Student: How does a nanobody grip a site where small, nonpolar side chains lie among charged ones, along helices and a neighbouring strand?

The target is a putative bacterial oxidoreductase: MSQPLSFVVLGATGGIGSELCRRLAAKGARLTIGGRNESKLAELAAELRAHAYVVDATQGDQVDRLFDEAIRVNGVIHGVAHCVGSLLLKPAHLTSDAEWSATLETNLTSAFFTVRAAARTMMRLGDL

The starting nanobody is: EVQLVESGGGLVQAGGSLRLSCVASGIIIGDTMMAWYRQPPGNERDWVATILRSAIVYADSVKGRFTVSRDNAKNTLYLQMNSLEPEDTATYYCWDNRRDIWGQGTLVTVSS

The predicted pose of the binder on its target:
């Protein structure tokens, strides 16, 4: 009587994220998935019987809450995938401060929030 | 105590309509992910439809015939079932994704 592995996936509705979720679910994993797009998230969650939470990964408190929910539902987290990102294809001299800041938030800050939440959660669990 | 209670099931002729209700107590259902499932006699529970915030998705077998809605003032999730067919006969369950709780179900029987 083994328990299925539990994974948290942010950016779950993007191309890479959704394919990863499907492959993990096909292996019997319990999934807690987060993303910004309500319709795509609802579709993916229904397809995979996943626990779903609308999350803006650039908001640290929302990421923290996703991890809290994963623990509440599954008791444990065995793995985390951060599939959040965007590409800014623009010459540097034409890139606004706002565009640059948004790129950093989406691609770098969000990853830090995921790593931070994962580290805090997994350290509390101790034996993982 | 958190509870989900389904109602509105019954016997209906093919082609008919029913509206099921799922009343939640002990929680505010608001924008949370909730779903309808059904269990035909002697079979496993099948997914029917899911609501997450305002997004609603349906199983192909019910699309166009069933409609989900949510009334937050009454803390109630609804399933409007139209153009019912005998294969829609099942016990219908309301599910709250966040707390992984189920109602006790309401039986729908569709006769030929």

Tutor: It has to cover the nonpolar surface while leaving polar groups with partners or access to water. Every structure and outcome here is a computer prediction, with no laboratory measurement behind it. Numbering is sequential along each chain rather than by an antibody scheme, and all mutations are in the binder.

Student: What does R98W, in CDR3, do?

Tutor: Computed binding is about unchanged, so the starting design stays the baseline. Arginine packs against target Glu69 and Arg72, pairing with one charge while facing a like charge in the other. Tryptophan gives up that salt bridge, but touches target Tyr53 and makes backbone hydrogen bonds involving Ala52 and Arg72. The trades may cancel.

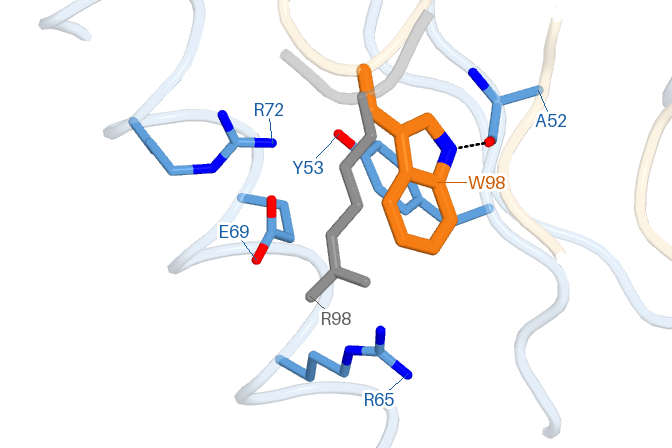
R98W is shown with the old side chain gray, the new one orange, and target residues including Tyr53, Glu69 and Arg72 blue. Here and below, any dashes link polar atoms that lie close in one sampled model; the description keeps to bonds found in a majority of the models.

Student: And N97D, next door?

Tutor: Predicted binding is much stronger, and this variant becomes the baseline. Like asparagine, aspartate packs against target His51 and hydrogen-bonds to it and to the Ala52 backbone, but the bond to the Ala50 backbone is lost. The negative charge may suit this spot, though the contacts alone don't explain the gain.

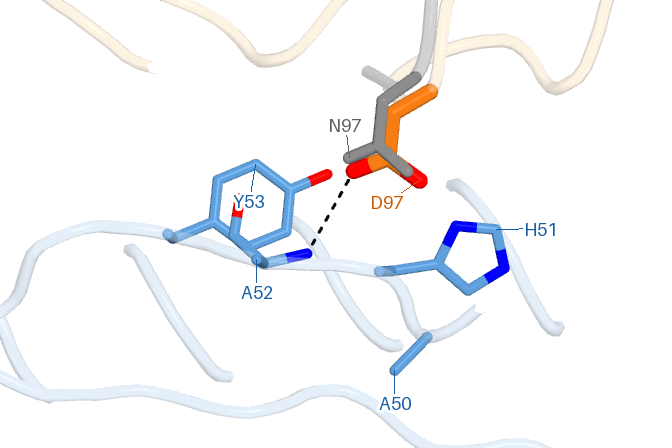
N97D is shown beside target Ala50, His51 and Ala52.

Student: What about L52A and R53V in CDR2, with D100G in CDR3?

Tutor: Computed binding goes down sharply, leaving no reliable pose. In the baseline, binder Leu52 covers target Leu41, Ala42 and Val54, binder Arg53 lies against Glu38 and Val54, and binder Asp100 forms a salt bridge with target Arg30. Shortening all three could remove much of this, but the blame can't be divided.

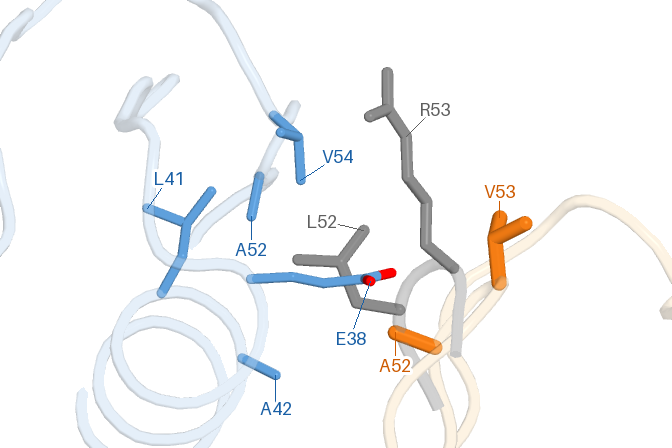
L52A and R53V appear with target Glu38, Leu41, Ala42 and Val54.

Student: How do L52W, S54T and W95F fare together?

Tutor: They are expected to reduce affinity greatly, and the binder's placement becomes uncertain. Besides the leucine, they replace binder Ser54, which hydrogen-bonds to target Glu38, and binder Trp95, which grazes target Arg49.

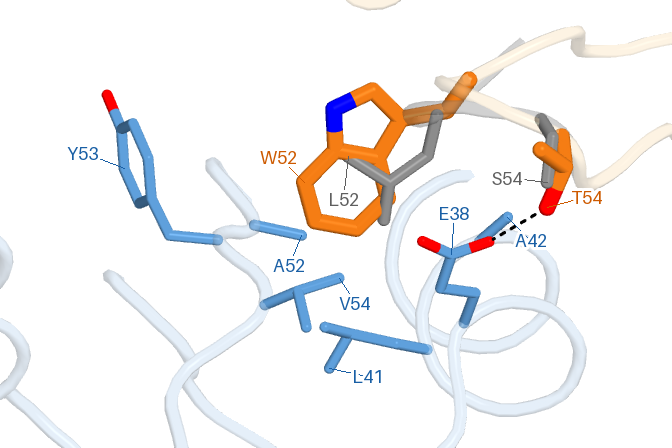
L52W and S54T are drawn near target Glu38, Leu41 and Val54.

Student: And L52M alone?

Tutor: Predicted binding is far weaker, with no trustworthy pose. Methionine is also nonpolar, so leucine's branched shape may matter against target Leu41, Ala42 and Val54 in this baseline.

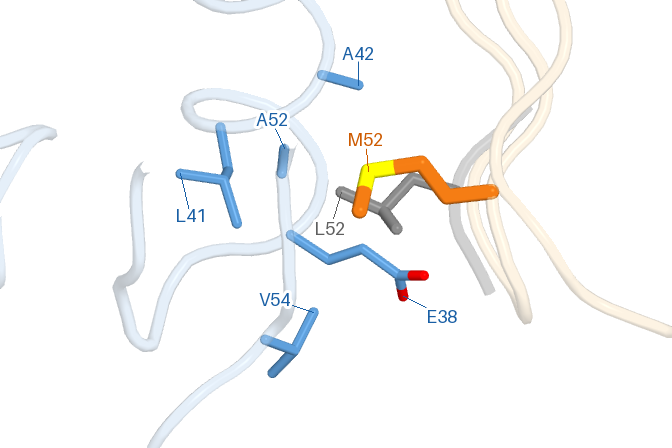
L52M is shown with target Leu41, Ala42 and Val54.

Student: What happens with M33F in CDR1, plus L52H and R98G?

Tutor: Computed binding goes down steeply, and the new contacts can't be read. Binder Met33 rests on target Ala45 and Ala52 in the baseline. A ring might crowd them, or histidine might be too polar for leucine's patch, but neither idea is isolated.

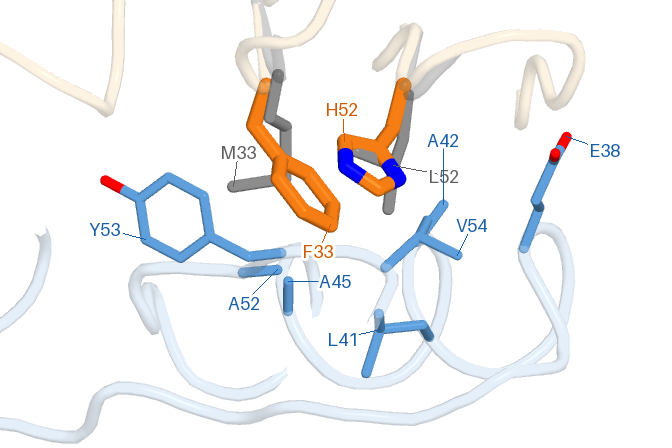
M33F and L52H are laid onto the earlier design's pose, near target Leu41, Ala45 and Val54.

Student: What does D97E do?

Tutor: The variant is predicted to bind far more weakly and has no dependable pose. Glutamate keeps the charge but adds a carbon, which probably upsets the hydrogen-bond geometry at target His51 and Ala52.

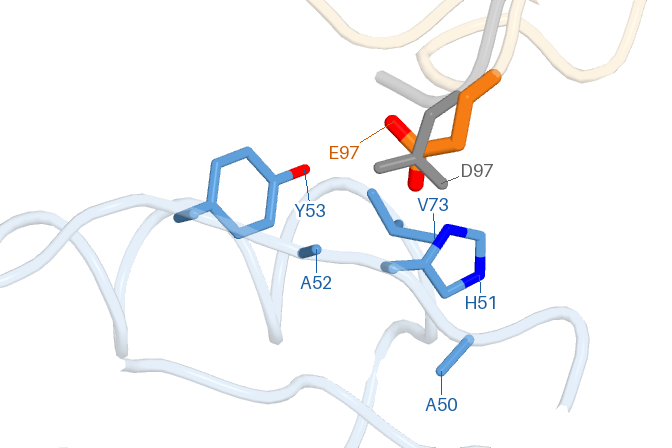
D97E appears beside target His51 and Ala52.

Student: And V57S, in CDR2?

Tutor: Predicted binding is much weaker, with the placement unresolved. Valine packs against target Ala42 and Glu43, and a small, polar serine presumably covers that helix surface poorly.

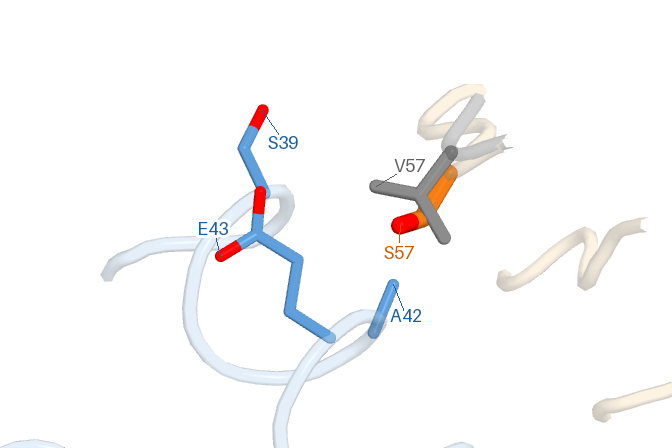
V57S is drawn with target Ser39, Ala42 and Glu43.

Student: How about combining L52M, R53K and D97E?

Tutor: Computed binding goes down heavily, again without a credible pose. L52M and D97E each do that alone, so this says little about lysine replacing arginine against target Glu38 and Val54.

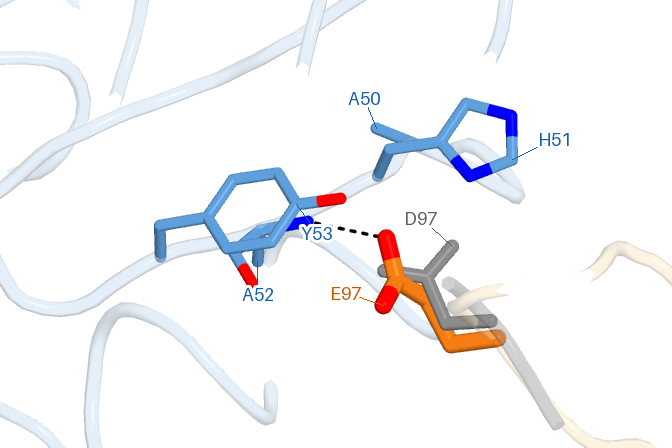
This variant's D97E is shown near target His51 and Ala52.

Student: What about L52F?

Tutor: It is expected to reduce affinity greatly. No clear pose emerges, but a rigid ring may fit target Leu41, Ala42 and Val54 less well than an aliphatic chain.

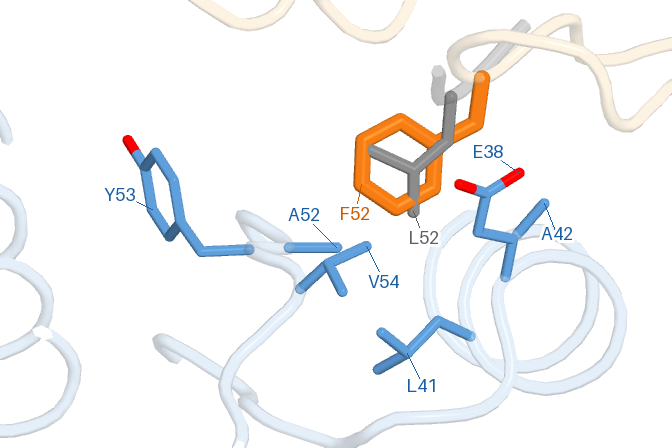
L52F appears with target Leu41, Ala42 and Val54.

Student: And D97W?

Tutor: Predicted binding is far weaker, and the binder can't be placed reliably. Together with glutamate, this suggests that the target strand at His51 and Ala52 suits a short, polar partner.

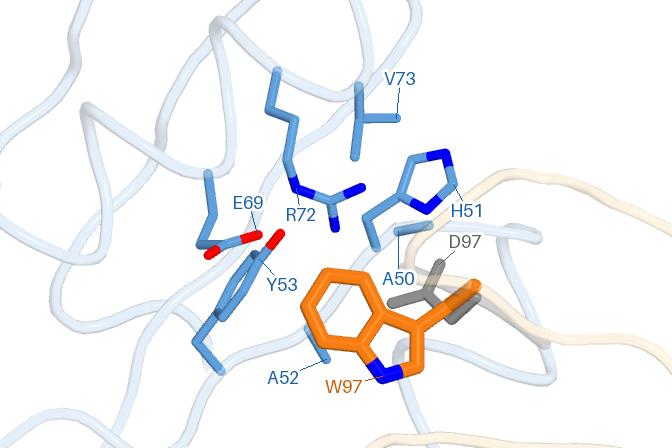
D97W is shown among target His51, Ala52, Arg72 and Val73.

Student: What comes of M33I, T50I and R98Y?

Tutor: Computed binding goes down a long way, with no firm pose to inspect. Binder Thr50, in CDR2, only brushes target Ala42 and Ala46. Isoleucine might crowd them, but any of the three mutations could contribute.

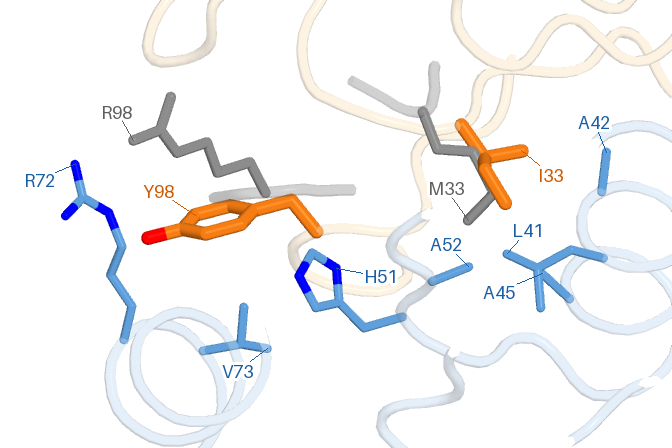
M33I and R98Y are drawn with target Ala45, Ala52 and Arg72.

Student: How does V57Y do?

Tutor: It is predicted to bind much more weakly, and its contacts are uncertain. With serine also disfavored, the surface at target Ala42 and Glu43 seems to prefer a compact, nonpolar side chain.

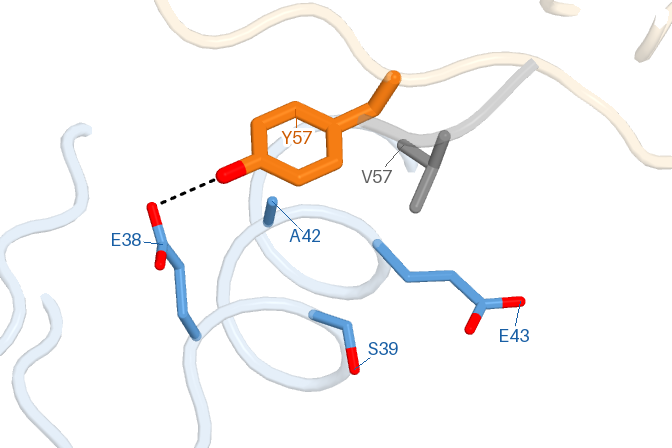
V57Y appears near target Ser39, Ala42 and Glu43.

Student: And R98Y by itself?

Tutor: Predicted binding is weaker. Tyrosine removes a like charge beside target Arg72, packs against it and Glu69, and adds a backbone hydrogen bond to Arg72. However, binder Tyr37 and Trp102 lose their packing on target Arg49, and binder Asp97 loses its backbone bond to His51. Those losses may outweigh the local gain.

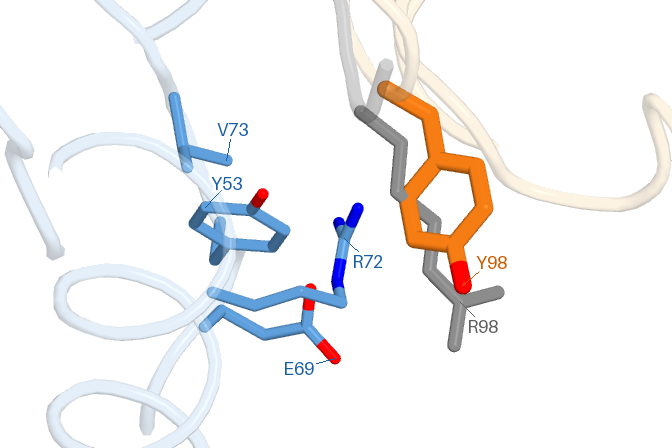
R98Y is shown beside target Glu69 and Arg72.

Student: What does T50P do?

Tutor: Computed binding goes up, and Pro50 joins Asp97 in the baseline. Where threonine hardly reaches target Ala42 and Ala46, proline packs against both, its nonpolar ring plausibly suiting their methyl groups. Binder Met33 also gains those contacts, and binder Tyr37 trades packing on target Arg49 for a hydrogen bond to the Ala46 backbone. Some hydrogen bonding from CDR2 to target Glu38 is lost.

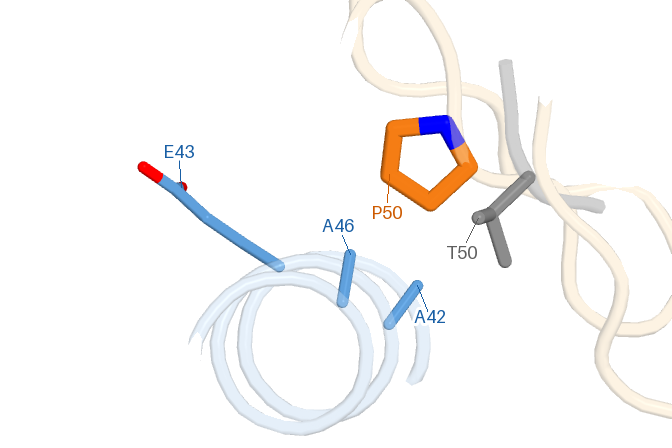
T50P is drawn with target Ala42, Glu43 and Ala46.

Student: What about D100Q?

Tutor: Predicted binding holds about level, so the baseline stays. Aspartate's salt bridge, now with target Arg49, gives way to glancing contacts. New interactions elsewhere, including a salt bridge from binder Arg98 to target Glu69, may compensate.

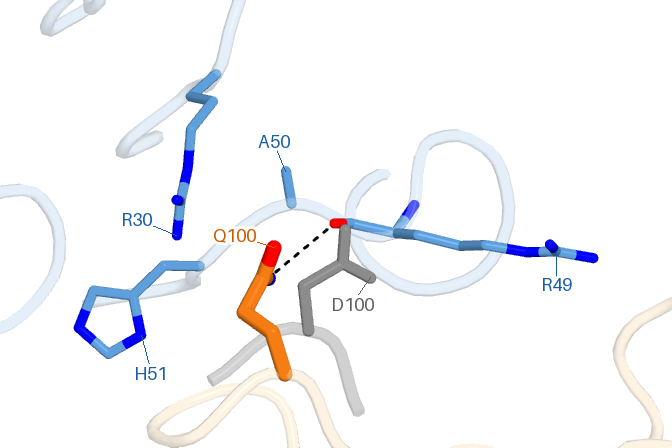
D100Q appears with target Arg30, Arg49 and His51.

Student: And R98K?

Tutor: Expected affinity is much the same, and the mutation isn't kept. Arginine now lies against target Val73. Lysine retains that contact and adds target His51 and a salt bridge to Glu69, perhaps offset by sitting near the positive Arg72.

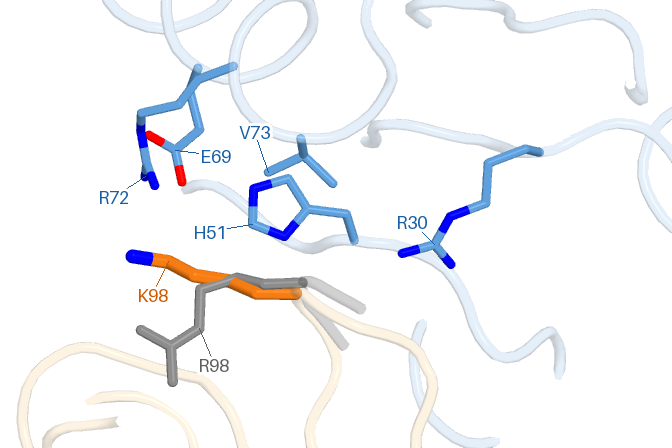
R98K is shown among target His51, Glu69, Arg72 and Val73.

Student: How do L52M, R53G and D100Q fare together?

Tutor: They are expected to enhance affinity, and all three enter the baseline. Methionine keeps leucine's contacts and also reaches target Glu38, while glycine gives up arginine's packing and its salt bridge to that residue. Glutamine rests on target Val73 instead of pairing with Arg49. Since L52M alone weakens predicted binding in the earlier baseline, binder Gly53 or Pro50 may help accommodate it, but no single mutation can take the credit.

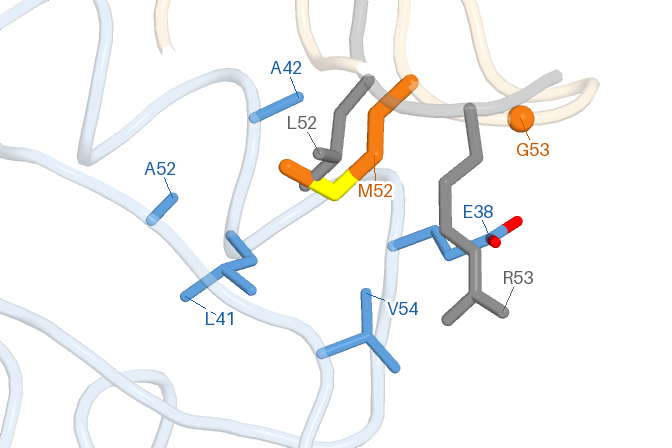
L52M and R53G are drawn with target Glu38, Leu41, Ala42 and Val54.

Student: What does M33A do?

Tutor: Computed binding goes down. Methionine by now only skims target Ala42 and Ala45, and alanine makes no lasting contact. Even that light coverage may count, or methionine may support the neighbouring loops.

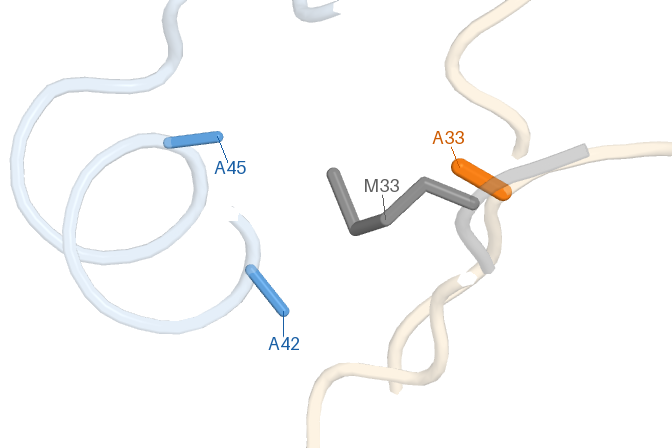
M33A appears near target Ala42 and Ala45.

Student: Which design is best overall?

Tutor: The one carrying T50P, L52M, R53G, N97D and D100Q. It is predicted to bind far more tightly than the start, with a confidently modelled interface.

Its sequence is: EVQLVESGGGLVQAGGSLRLSCVASGIIIGDTMMAWYRQPPGNERDWVAPIMGSAIVYADSVKGRFTVSRDNAKNTLYLQMNSLEPEDTATYYCWDDRRQIWGQGTLVTVSS

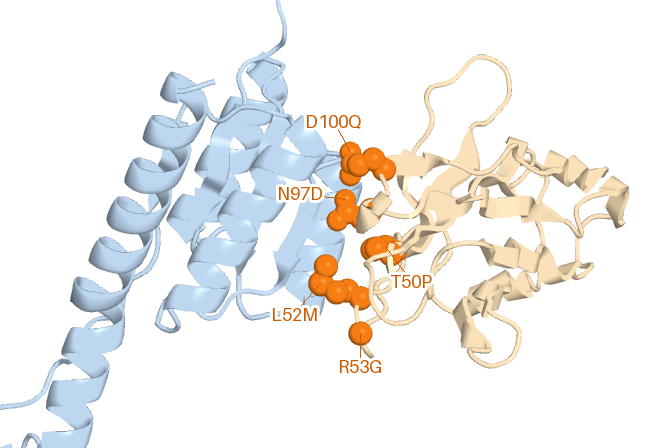
The final complex shows the target in pale blue and the binder in pale orange, with changed side chains as orange spheres.

Student: So what does this target want from a binder?

Tutor: The predictions favor close nonpolar packing along the helix and short-reach hydrogen bonding at the strand. Binder Asp97, the largest gain, meets target His51 and Ala52. Binder Pro50 covers target Ala42 and Ala46, binder Val57 lies against Ser39 and Glu43, and binder position 52 covers Leu41, Ala42 and Val54. That position favors leucine, or methionine in the company of Pro50, Gly53 and Gln100. The binder's framework adds contacts through Tyr37, Arg45, Trp47 and Trp102, though no variant tests them.

The predictions disfavor longer side chains at binder position 97, rings at 52, serine or tyrosine at 57, and trimming Met33 to alanine. Positions 98 and 100 are more tolerant, apart from tyrosine at 98, and their salt bridges appear less important than a close fit at the helix and strand.